Reshaping a minibinder against a Paraburkholderia response regulator

The target is a response regulator from an unclassified Paraburkholderia, possibly just one domain of it: MHLESQLRRDGAKNCLSDRSRGSKVQGIINIIVADDHPVVLSGVRMVLSGHTDLRMVATACDSTEVVERLARVPCNVLVTDDAMPGGEYGDGVPYLAFLRKCFPDLKIIVFSMNGDPDLRRSLARIGVHSLILKSADVGELVSAIRSAFSGNLCNFS

The starting binder has 94 residues: PTELEKALEELRELLDEEDRKIFDKIIKKAKESGSYSDLFIGIFQLRLRLAAKYGPEGMKNSINYKNYEKEPKNKQEKIFQLLLKILAIVEEKA

In silico complex, binder last:
């Protein structure tokens, strides 16, 4: 009888600050999110729904679904876990290298629990834009998506 | 108190002092925004932080999300079961 009396659904017409006002013209960023854990897909969906320039156009739970989605819907940025077993194209670095070869215009952000420096080096070498740790502030993921869309500079994080 | 409120309080009681401070900030932010979505995002991030904090055992405990009604084996498993229960409830309301 305490917290929930203070909460509303997203659909409520809550007056928010229009701090997003004054931004330069931005195109809509089409995003696919891939992870084999439903709670991650739901969490990223909720995060992205707070940003009008970010549109999650599909989800995928393994490499087979990622490739199927990429063939069928427009996508500027793929946010993907590196550990997604069971798909035709594997997971980890081989899967990501395959995506880089097959979809050279696609920007790839790895959203992972794994911050191993060897993984980071491999991702940089194949041209993945960045690795964002799942333990980091979710705002880092949003910033990475926008950076990947607007810039061609791959990088290191 | 609602089912969500009971689950939140139970989770808070299991968290250590450091994580309890993070939890309280999440609740405060949700109250200030008036938003179930902000509560969801905060609890989602807490789950990921705790999974990383507990290392390989944390990852194993977090994988048991399919059956949050099962008897937990230990405190960590109970924490992750409560997190998943809370996320399911809040997602439906958000």
């Amino acid at each position: 009888m305490h917290l929930e009396s203070q909460l509303r659904r997203d659909g409520a017409k809550n007056c928010l600050s229009d701090r997003s006002r004054g931004s330069k013209v931005q195109g809509i960023i089409n995003i696919i999110v891939a992870d084999d854990h439903p709670v991650v897909l739901s969490g990223v969906r909720m995060v992205l729904s707070g940003h009008t320039d970010l549109r999650m156009v599909a989800t995928a739970c393994d490499s087979t679904e990622v490739v199927e989605r990429l063939a069928r819907v427009p996508c500027n940025v793929l946010v993907t876990d590196d550990a997604m077993p069971g798909g035709e194209y594997g997971d980890g670095v081989p899967y990501l290298a395959f995506l880089r070869k097959c979809f050279p215009d696609l920007k790839i952000i790895v959203f992972s629990m794994n911050g191993d420096p060897d993984l980071r080096r491999s991702l940089a070498r194949i041209g993945v834009h960045s690795l964002i740790l799942k333990s980091a502030d979710v705002g880092e993921l949003v910033s990475a998506i926008r950076s990947a869309f607007s810039g061609n500079l791959c990088n290191f994080s | 108190p609602t089912e969500l409120e009971k689950a939140l309080e139970e989770l808070r009681e299991l968290l250590d002092e450091e994580d309890r401070k993070i939890f309280d900030k999440i609740i405060k932010k949700a109250k200030e925004s008036g938003s179930y979505s902000d509560l969801f995002i905060g609890i989602f991030q807490l789950r990921l932080r705790l999974a990383a904090k507990y290392g390989p055992e944390g990852m194993k405990n977090s994988i048991n999300y399919k059956n949050y009604e099962k008897e937990p084996k230990n405190k960590q498993e109970k924490i992750f079961q409560l997190l998943l229960k809370i996320l399911a409830i809040v997602e439906e309301k958000a």

The site includes the target's N-terminal stretch, from Met1 to Asp10, a largely nonpolar helix running through Val39 to Val47, and nearby Met113, Lys134 and Val138. All structures and outcomes here are computed, and none comes from an experiment. Each design makes replacements in the running best, initially the starting binder, and is compared with it.

Q: Binder Arg49 grazes target Ser135 and Asp137. What does changing arginine 49 to threonine do?

A: The design ranks worse and is dropped. It has no reliable modelled pose, and such faint original contacts do not explain the loss.

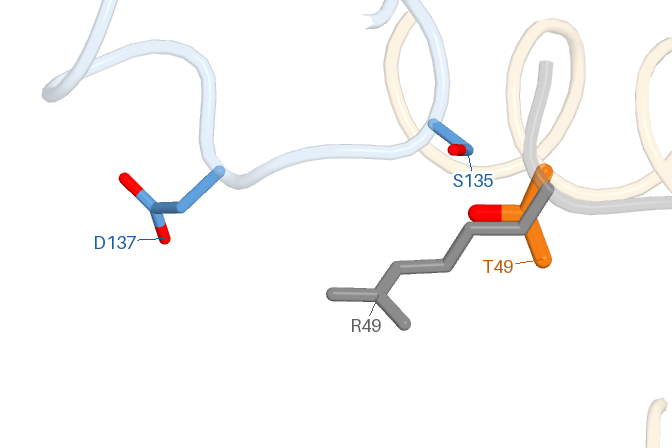
Arginine 49 (gray) to threonine (orange), with target Ser135 and Asp137 in blue. Throughout, dashed lines are the polar contacts of just the one model drawn; some don't hold up in repeat predictions, and the text doesn't count them.

Q: Binder Pro1 has no lasting contact with the target. How does proline 1 to methionine fare?

A: It ranks higher and becomes the running best. The methionine only brushes the target's own Met1, but binder Glu5 no longer sits close to target Glu4, which may ease repulsion.

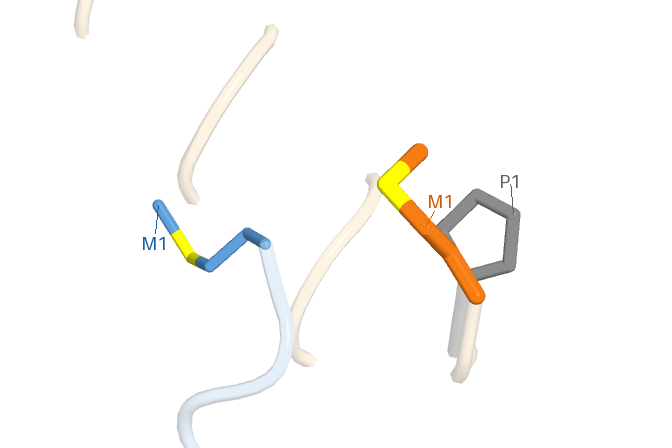
Proline 1 to methionine, beside target Met1.

Q: Binder Tyr36 hydrogen-bonds to target Glu4 and lies against Leu7 and Arg8, binder Met59 touches target Met113, and binder Lys93 forms a salt bridge with target Glu4. What follows from tyrosine 36 to lysine, methionine 59 to glutamine and lysine 93 to glutamine?

A: Predicted affinity falls sharply, with no dependable pose, and all three are discarded. Losing ring packing and a charge pair could be responsible, but no single replacement can be blamed.

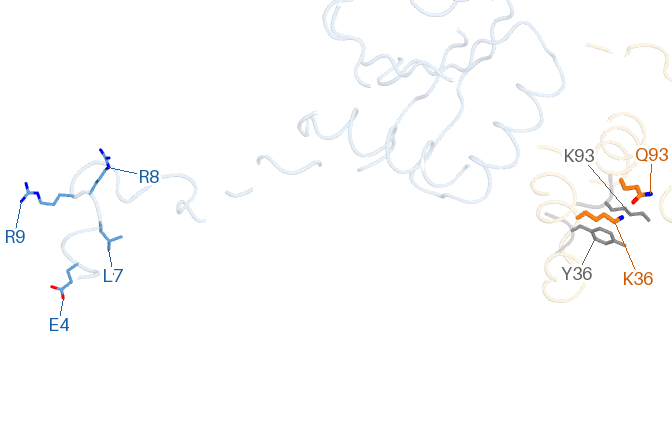
Tyrosine 36 to lysine and lysine 93 to glutamine, with target Glu4, Leu7, Arg8 and Arg9.

Q: Binder Ile63, in a loop, rests on target His37. What about isoleucine 63 to lysine?

A: The design ranks far better and is carried forward. The lysine merely grazes target Pro38, but binder Ser62 now meets target His37 and binder Tyr65 meets target Val39. The gain may come from the loop settling differently.

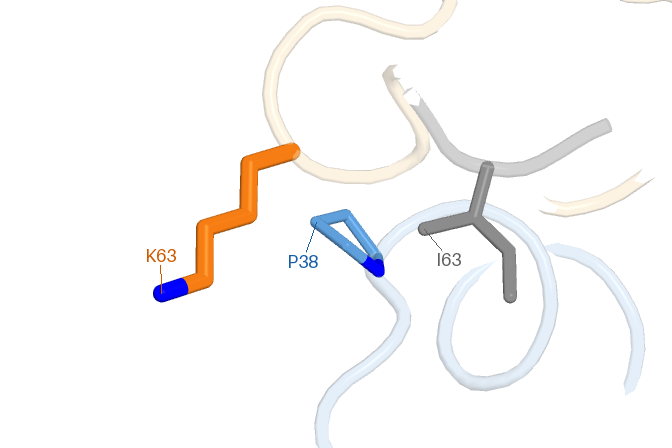
Isoleucine 63 to lysine near target Pro38, with the old binder laid onto the new pose.

Q: Binder Glu5 touches target Met1, His2 and Glu4 and hydrogen-bonds to the backbone of Leu3 and Glu4. What comes of glutamate 5 to leucine?

A: It is predicted to diminish binding and is not kept. Leucine touches target Met1 and Leu3, but its side chain cannot hydrogen-bond. Binder Tyr36 and Lys93 also lose their polar links to target Glu4, which may contribute.

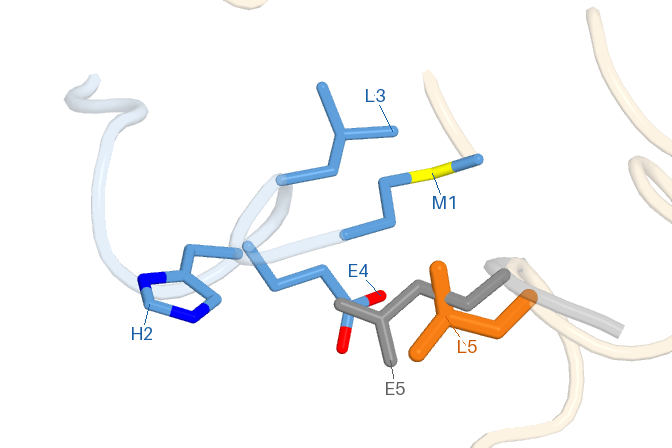
Glutamate 5 to leucine, with target Met1 through Glu4.

Q: Binder Glu5 holds the target's N-terminus, Ile27 touches target Leu3, and Ile41 sits on target Met46 and Val47. How do glutamate 5 to histidine, isoleucine 27 to tyrosine and isoleucine 41 to methionine fare together?

A: They rank far lower, so the running best stays. No trustworthy pose emerges; crowding is possible, but the three effects cannot be separated.

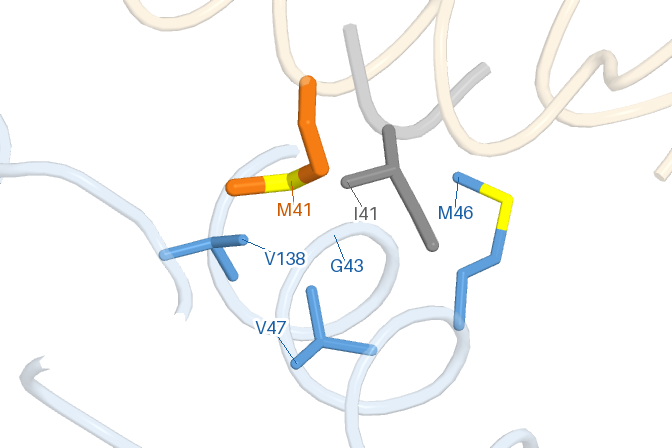
Isoleucine 41 to methionine, with target Gly43, Met46, Val47 and Val138.

Q: Binder Gln45, in the third helix, leans on target Val138. What does glutamine 45 to histidine do?

A: Predicted affinity falls steeply, and glutamine stays. The binder cannot be placed with confidence, perhaps because a rigid ring fits poorly where a flexible amide lay.

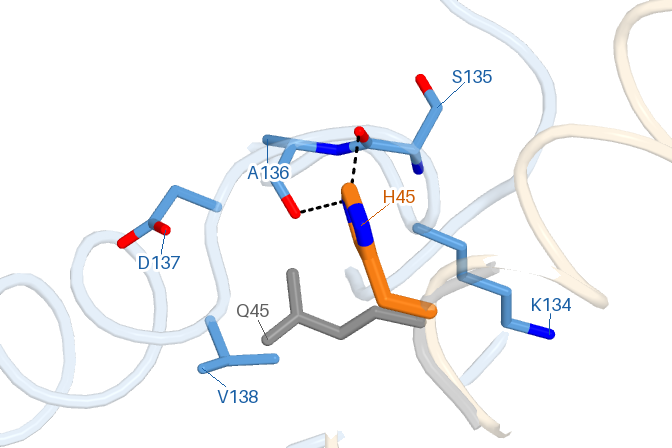
Glutamine 45 to histidine, with target Lys134 through Val138.

Q: Binder Glu5 and Glu9 hydrogen-bond to the target's N-terminal backbone, and Lys31 touches target Leu3 and Gln6. What about glutamate 5 to glycine, glutamate 9 to lysine and lysine 31 to isoleucine?

A: The design ranks about the same and is not adopted. Ile31 keeps the same partners, while positions 5 and 9 lose steady contact. Either those hydrogen bonds are dispensable or the replacements offset one another.

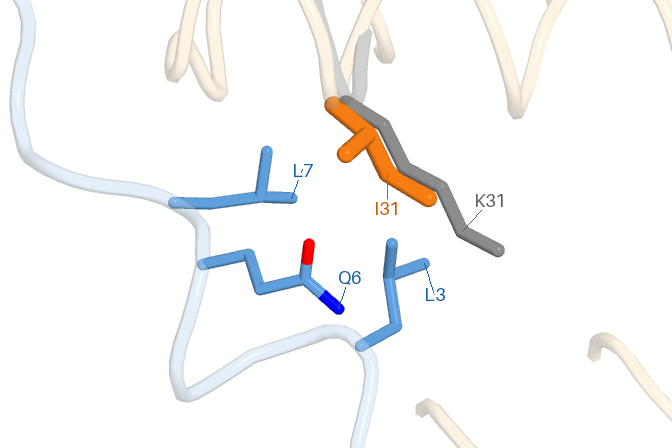
Lysine 31 to isoleucine, with target Leu3, Gln6 and Leu7.

Q: Binder Ser35, in a loop, hydrogen-bonds to target Asp10. How does serine 35 to alanine compare?

A: Predicted affinity is essentially unchanged, and serine stays. Alanine gives up the bond and just brushes target Leu7 and Arg8, suggesting the hydroxyl adds little.

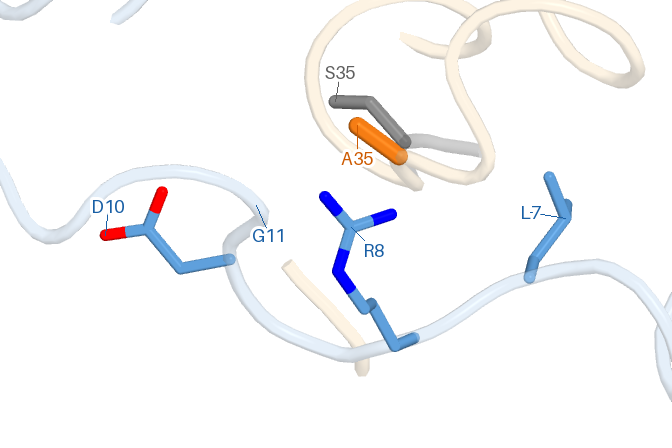
Serine 35 to alanine, with target Leu7, Arg8 and Asp10.

Q: Binder Tyr65, also in a loop, lies against target Val39. What follows from tyrosine 65 to phenylalanine?

A: The ranking holds level, leaving the running best in place. The ring now grazes target Pro38, and the hydroxyl seems unimportant at this stage.

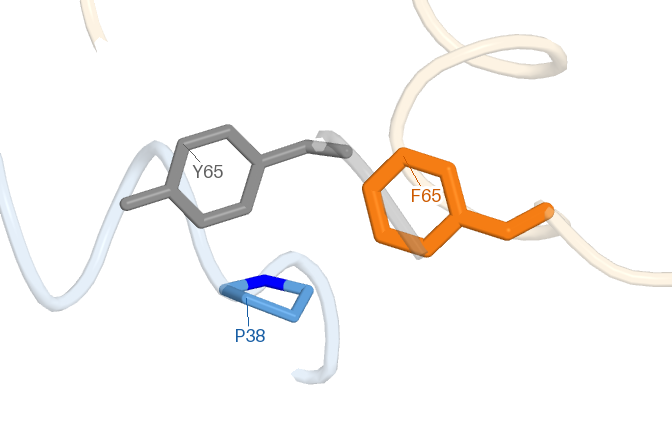
Tyrosine 65 to phenylalanine near target Pro38, with the old binder laid onto the new pose.

Q: Binder Phe44, in the third helix, sits on target Val40 and Gly43. What does phenylalanine 44 to tryptophan do?

A: It is predicted to boost binding and joins the running best. Tryptophan keeps both partners, adds target Val39, Val44 and Phe111, and hydrogen-bonds to the Val39 backbone. Binder Tyr65 also gains a hydrogen bond to target Ser42. The larger ring probably fills the nonpolar hollow beside the glycine more completely.

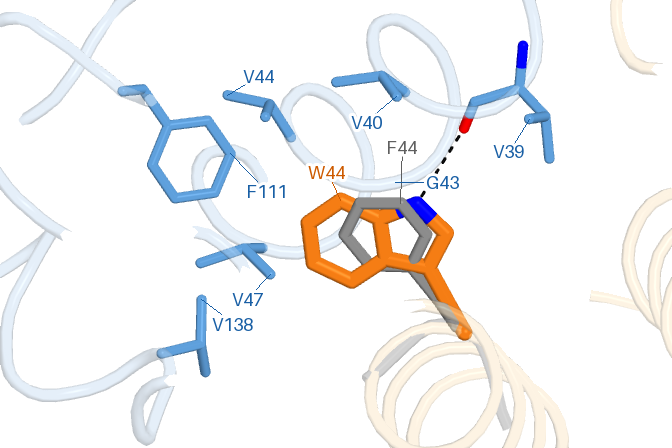
Phenylalanine 44 to tryptophan, with target Val39, Val40, Gly43, Val44 and Phe111.

Q: Binder Gly34 shares a backbone hydrogen bond with target Arg8, Ser37 touches target Met46, and Lys63 grazes target Pro38. What comes of glycine 34 to isoleucine, serine 37 to tryptophan and lysine 63 to valine?

A: The design ranks far worse, lacks a reliable pose and is dropped. A strained loop at 34, excess bulk at 37 or the loss of Lys63 could each contribute.

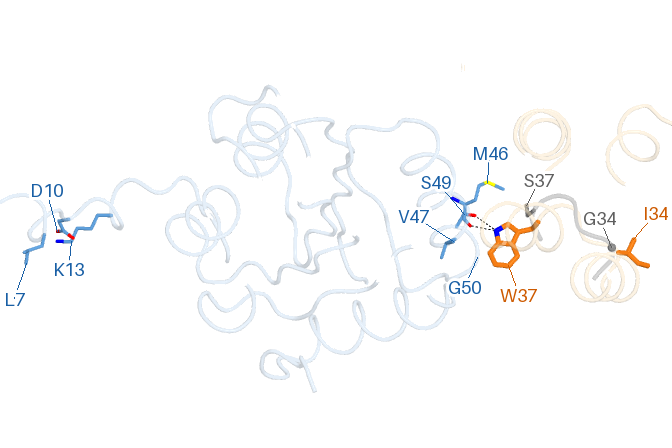
Serine 37 to tryptophan and glycine 34 to isoleucine, with target Leu7, Asp10, Met46 and Ser49.

Q: Ala94, at the binder's C-terminus, touches target Met46 and shares a backbone hydrogen bond with Asp10. How does alanine 94 to valine fare?

A: It ranks about equal, so alanine remains. Valine still touches target Met46, and its backbone bonds to Arg9 instead, apparently an even trade.

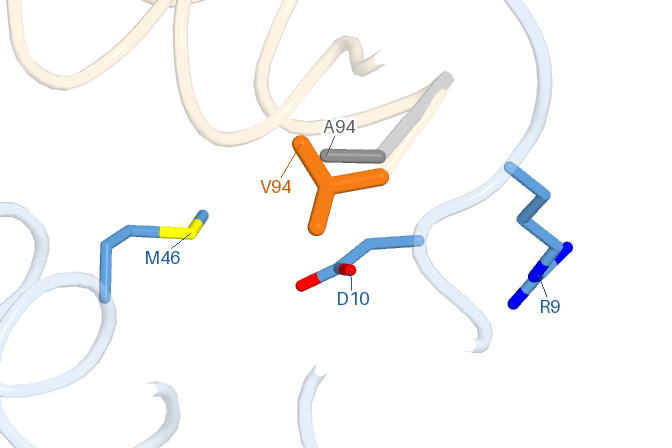
Alanine 94 to valine, with target Arg9, Asp10 and Met46.

Q: Starting from the same contacts with target Met46 and Asp10, what about alanine 94 to glutamine?

A: This design ranks lower and is set aside. Its contacts match valine's, so they do not explain the difference. A small nonpolar group may simply suit the target methionine better.

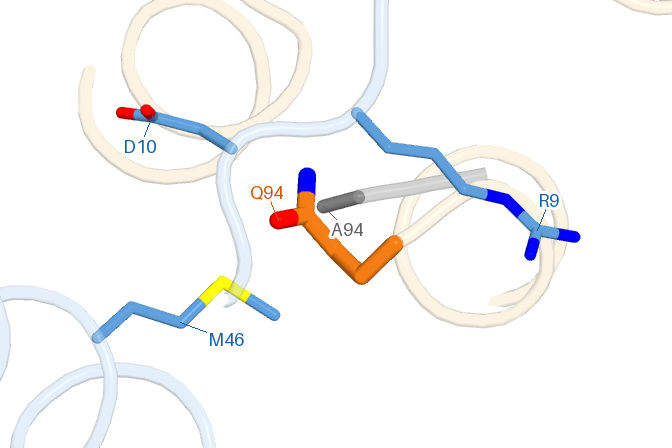
Alanine 94 to glutamine, with target Arg9, Asp10 and Met46.

Q: Binder Ile41, in the third helix, rests on target Met46 and Val47. What does isoleucine 41 to valine do?

A: Predicted affinity holds steady, and isoleucine is retained. Valine reaches both partners, so a slightly smaller branched side chain appears sufficient.

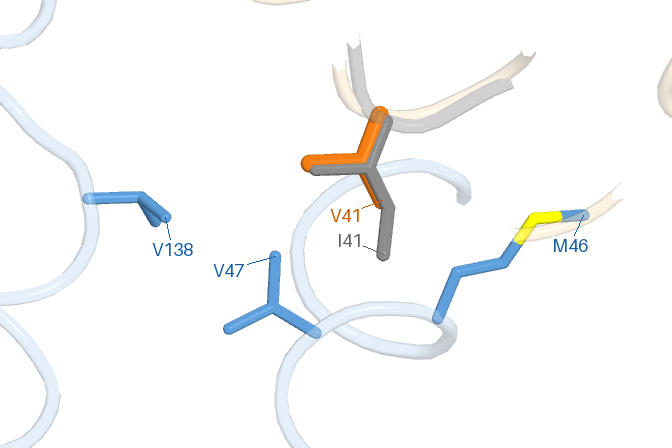
Isoleucine 41 to valine, with target Met46, Val47 and Val138.

Q: Binder Ser37 touches target Met46, while Arg47 and Arg49 graze target Val39 and Ser135, respectively. What follows from serine 37 to lysine, arginine 47 to tyrosine and arginine 49 to lysine?

A: Predicted affinity rises, and all three are kept. Lys37 lies along target Asp10 and Met46 and hydrogen-bonds to Ser49, Tyr47 settles on target Val39, and Lys49 still only brushes target Ser135. Binder Trp44 trades packing against target Val39 for Val47 and Val138. A positive charge near aspartate and a ring against valine both plausibly help, though neither is tested alone.

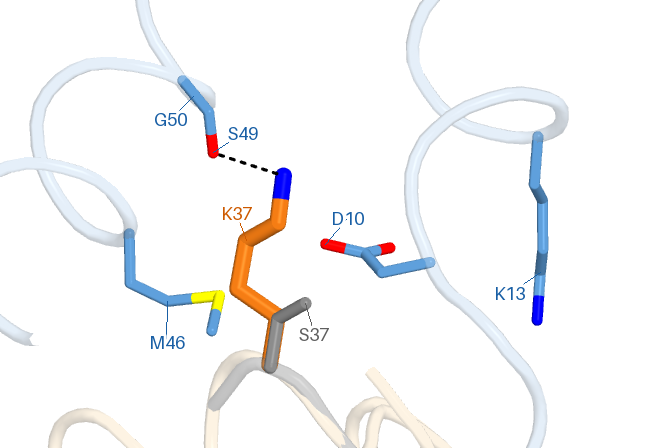
Serine 37 to lysine, with target Asp10, Met46 and Ser49.

Q: Binder Ile41 still rests on target Met46 and Val47. How does isoleucine 41 to tryptophan compare?

A: It ranks far lower and is discarded. The new ring keeps both partners, but binder Trp44 loses target Val47. Despite contacts gained by binder Lys63 and Lys93, two bulky rings one helical turn apart probably crowd each other.

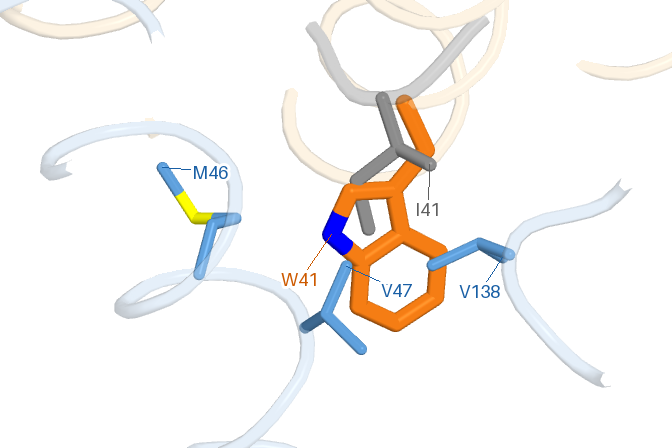
Isoleucine 41 to tryptophan, with target Met46, Val47 and Val138.

The best design overall carries Met1, Lys37, Trp44, Tyr47, Lys49 and Lys63. It ranks far better than the start, and its interface is predicted with confidence.

Its sequence is: MTELEKALEELRELLDEEDRKIFDKIIKKAKESGSYKDLFIGIWQLYLKLAAKYGPEGMKNSKNYKNYEKEPKNKQEKIFQLLLKILAIVEEKA

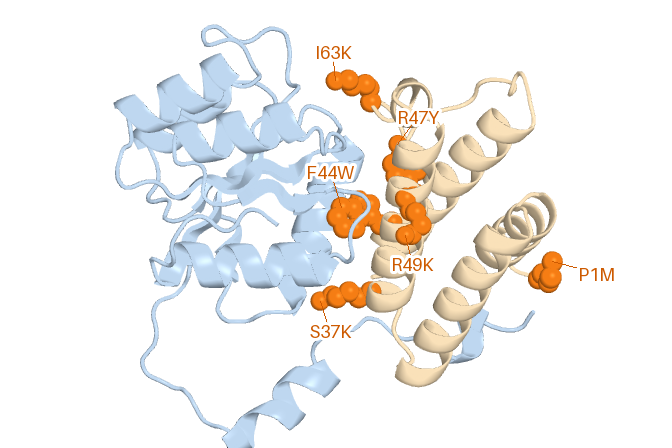
The final complex, with the target pale blue, the binder pale orange and side chains that differ from the start as orange spheres.

The predictions favor a binder whose third helix covers the target's nonpolar helix, with tryptophan at 44, a modest branched side chain such as isoleucine or valine at 41, and glutamine at 45 against target Val138. Binder Lys37, Tyr47 and Lys49 are favored as a set. Elsewhere, they favor methionine at 1 and lysine at 63, which in the final model forms a salt bridge with target Asp36. Binder Gly34, Tyr36 and Lys93 hold the target's N-terminal stretch and seem worth keeping, although they are replaced only in combinations.

The predictions disfavor tryptophan at 41 and histidine at 45 strongly, and also threonine at 49, leucine at 5 and glutamine at 94, where a small nonpolar side chain ranks better.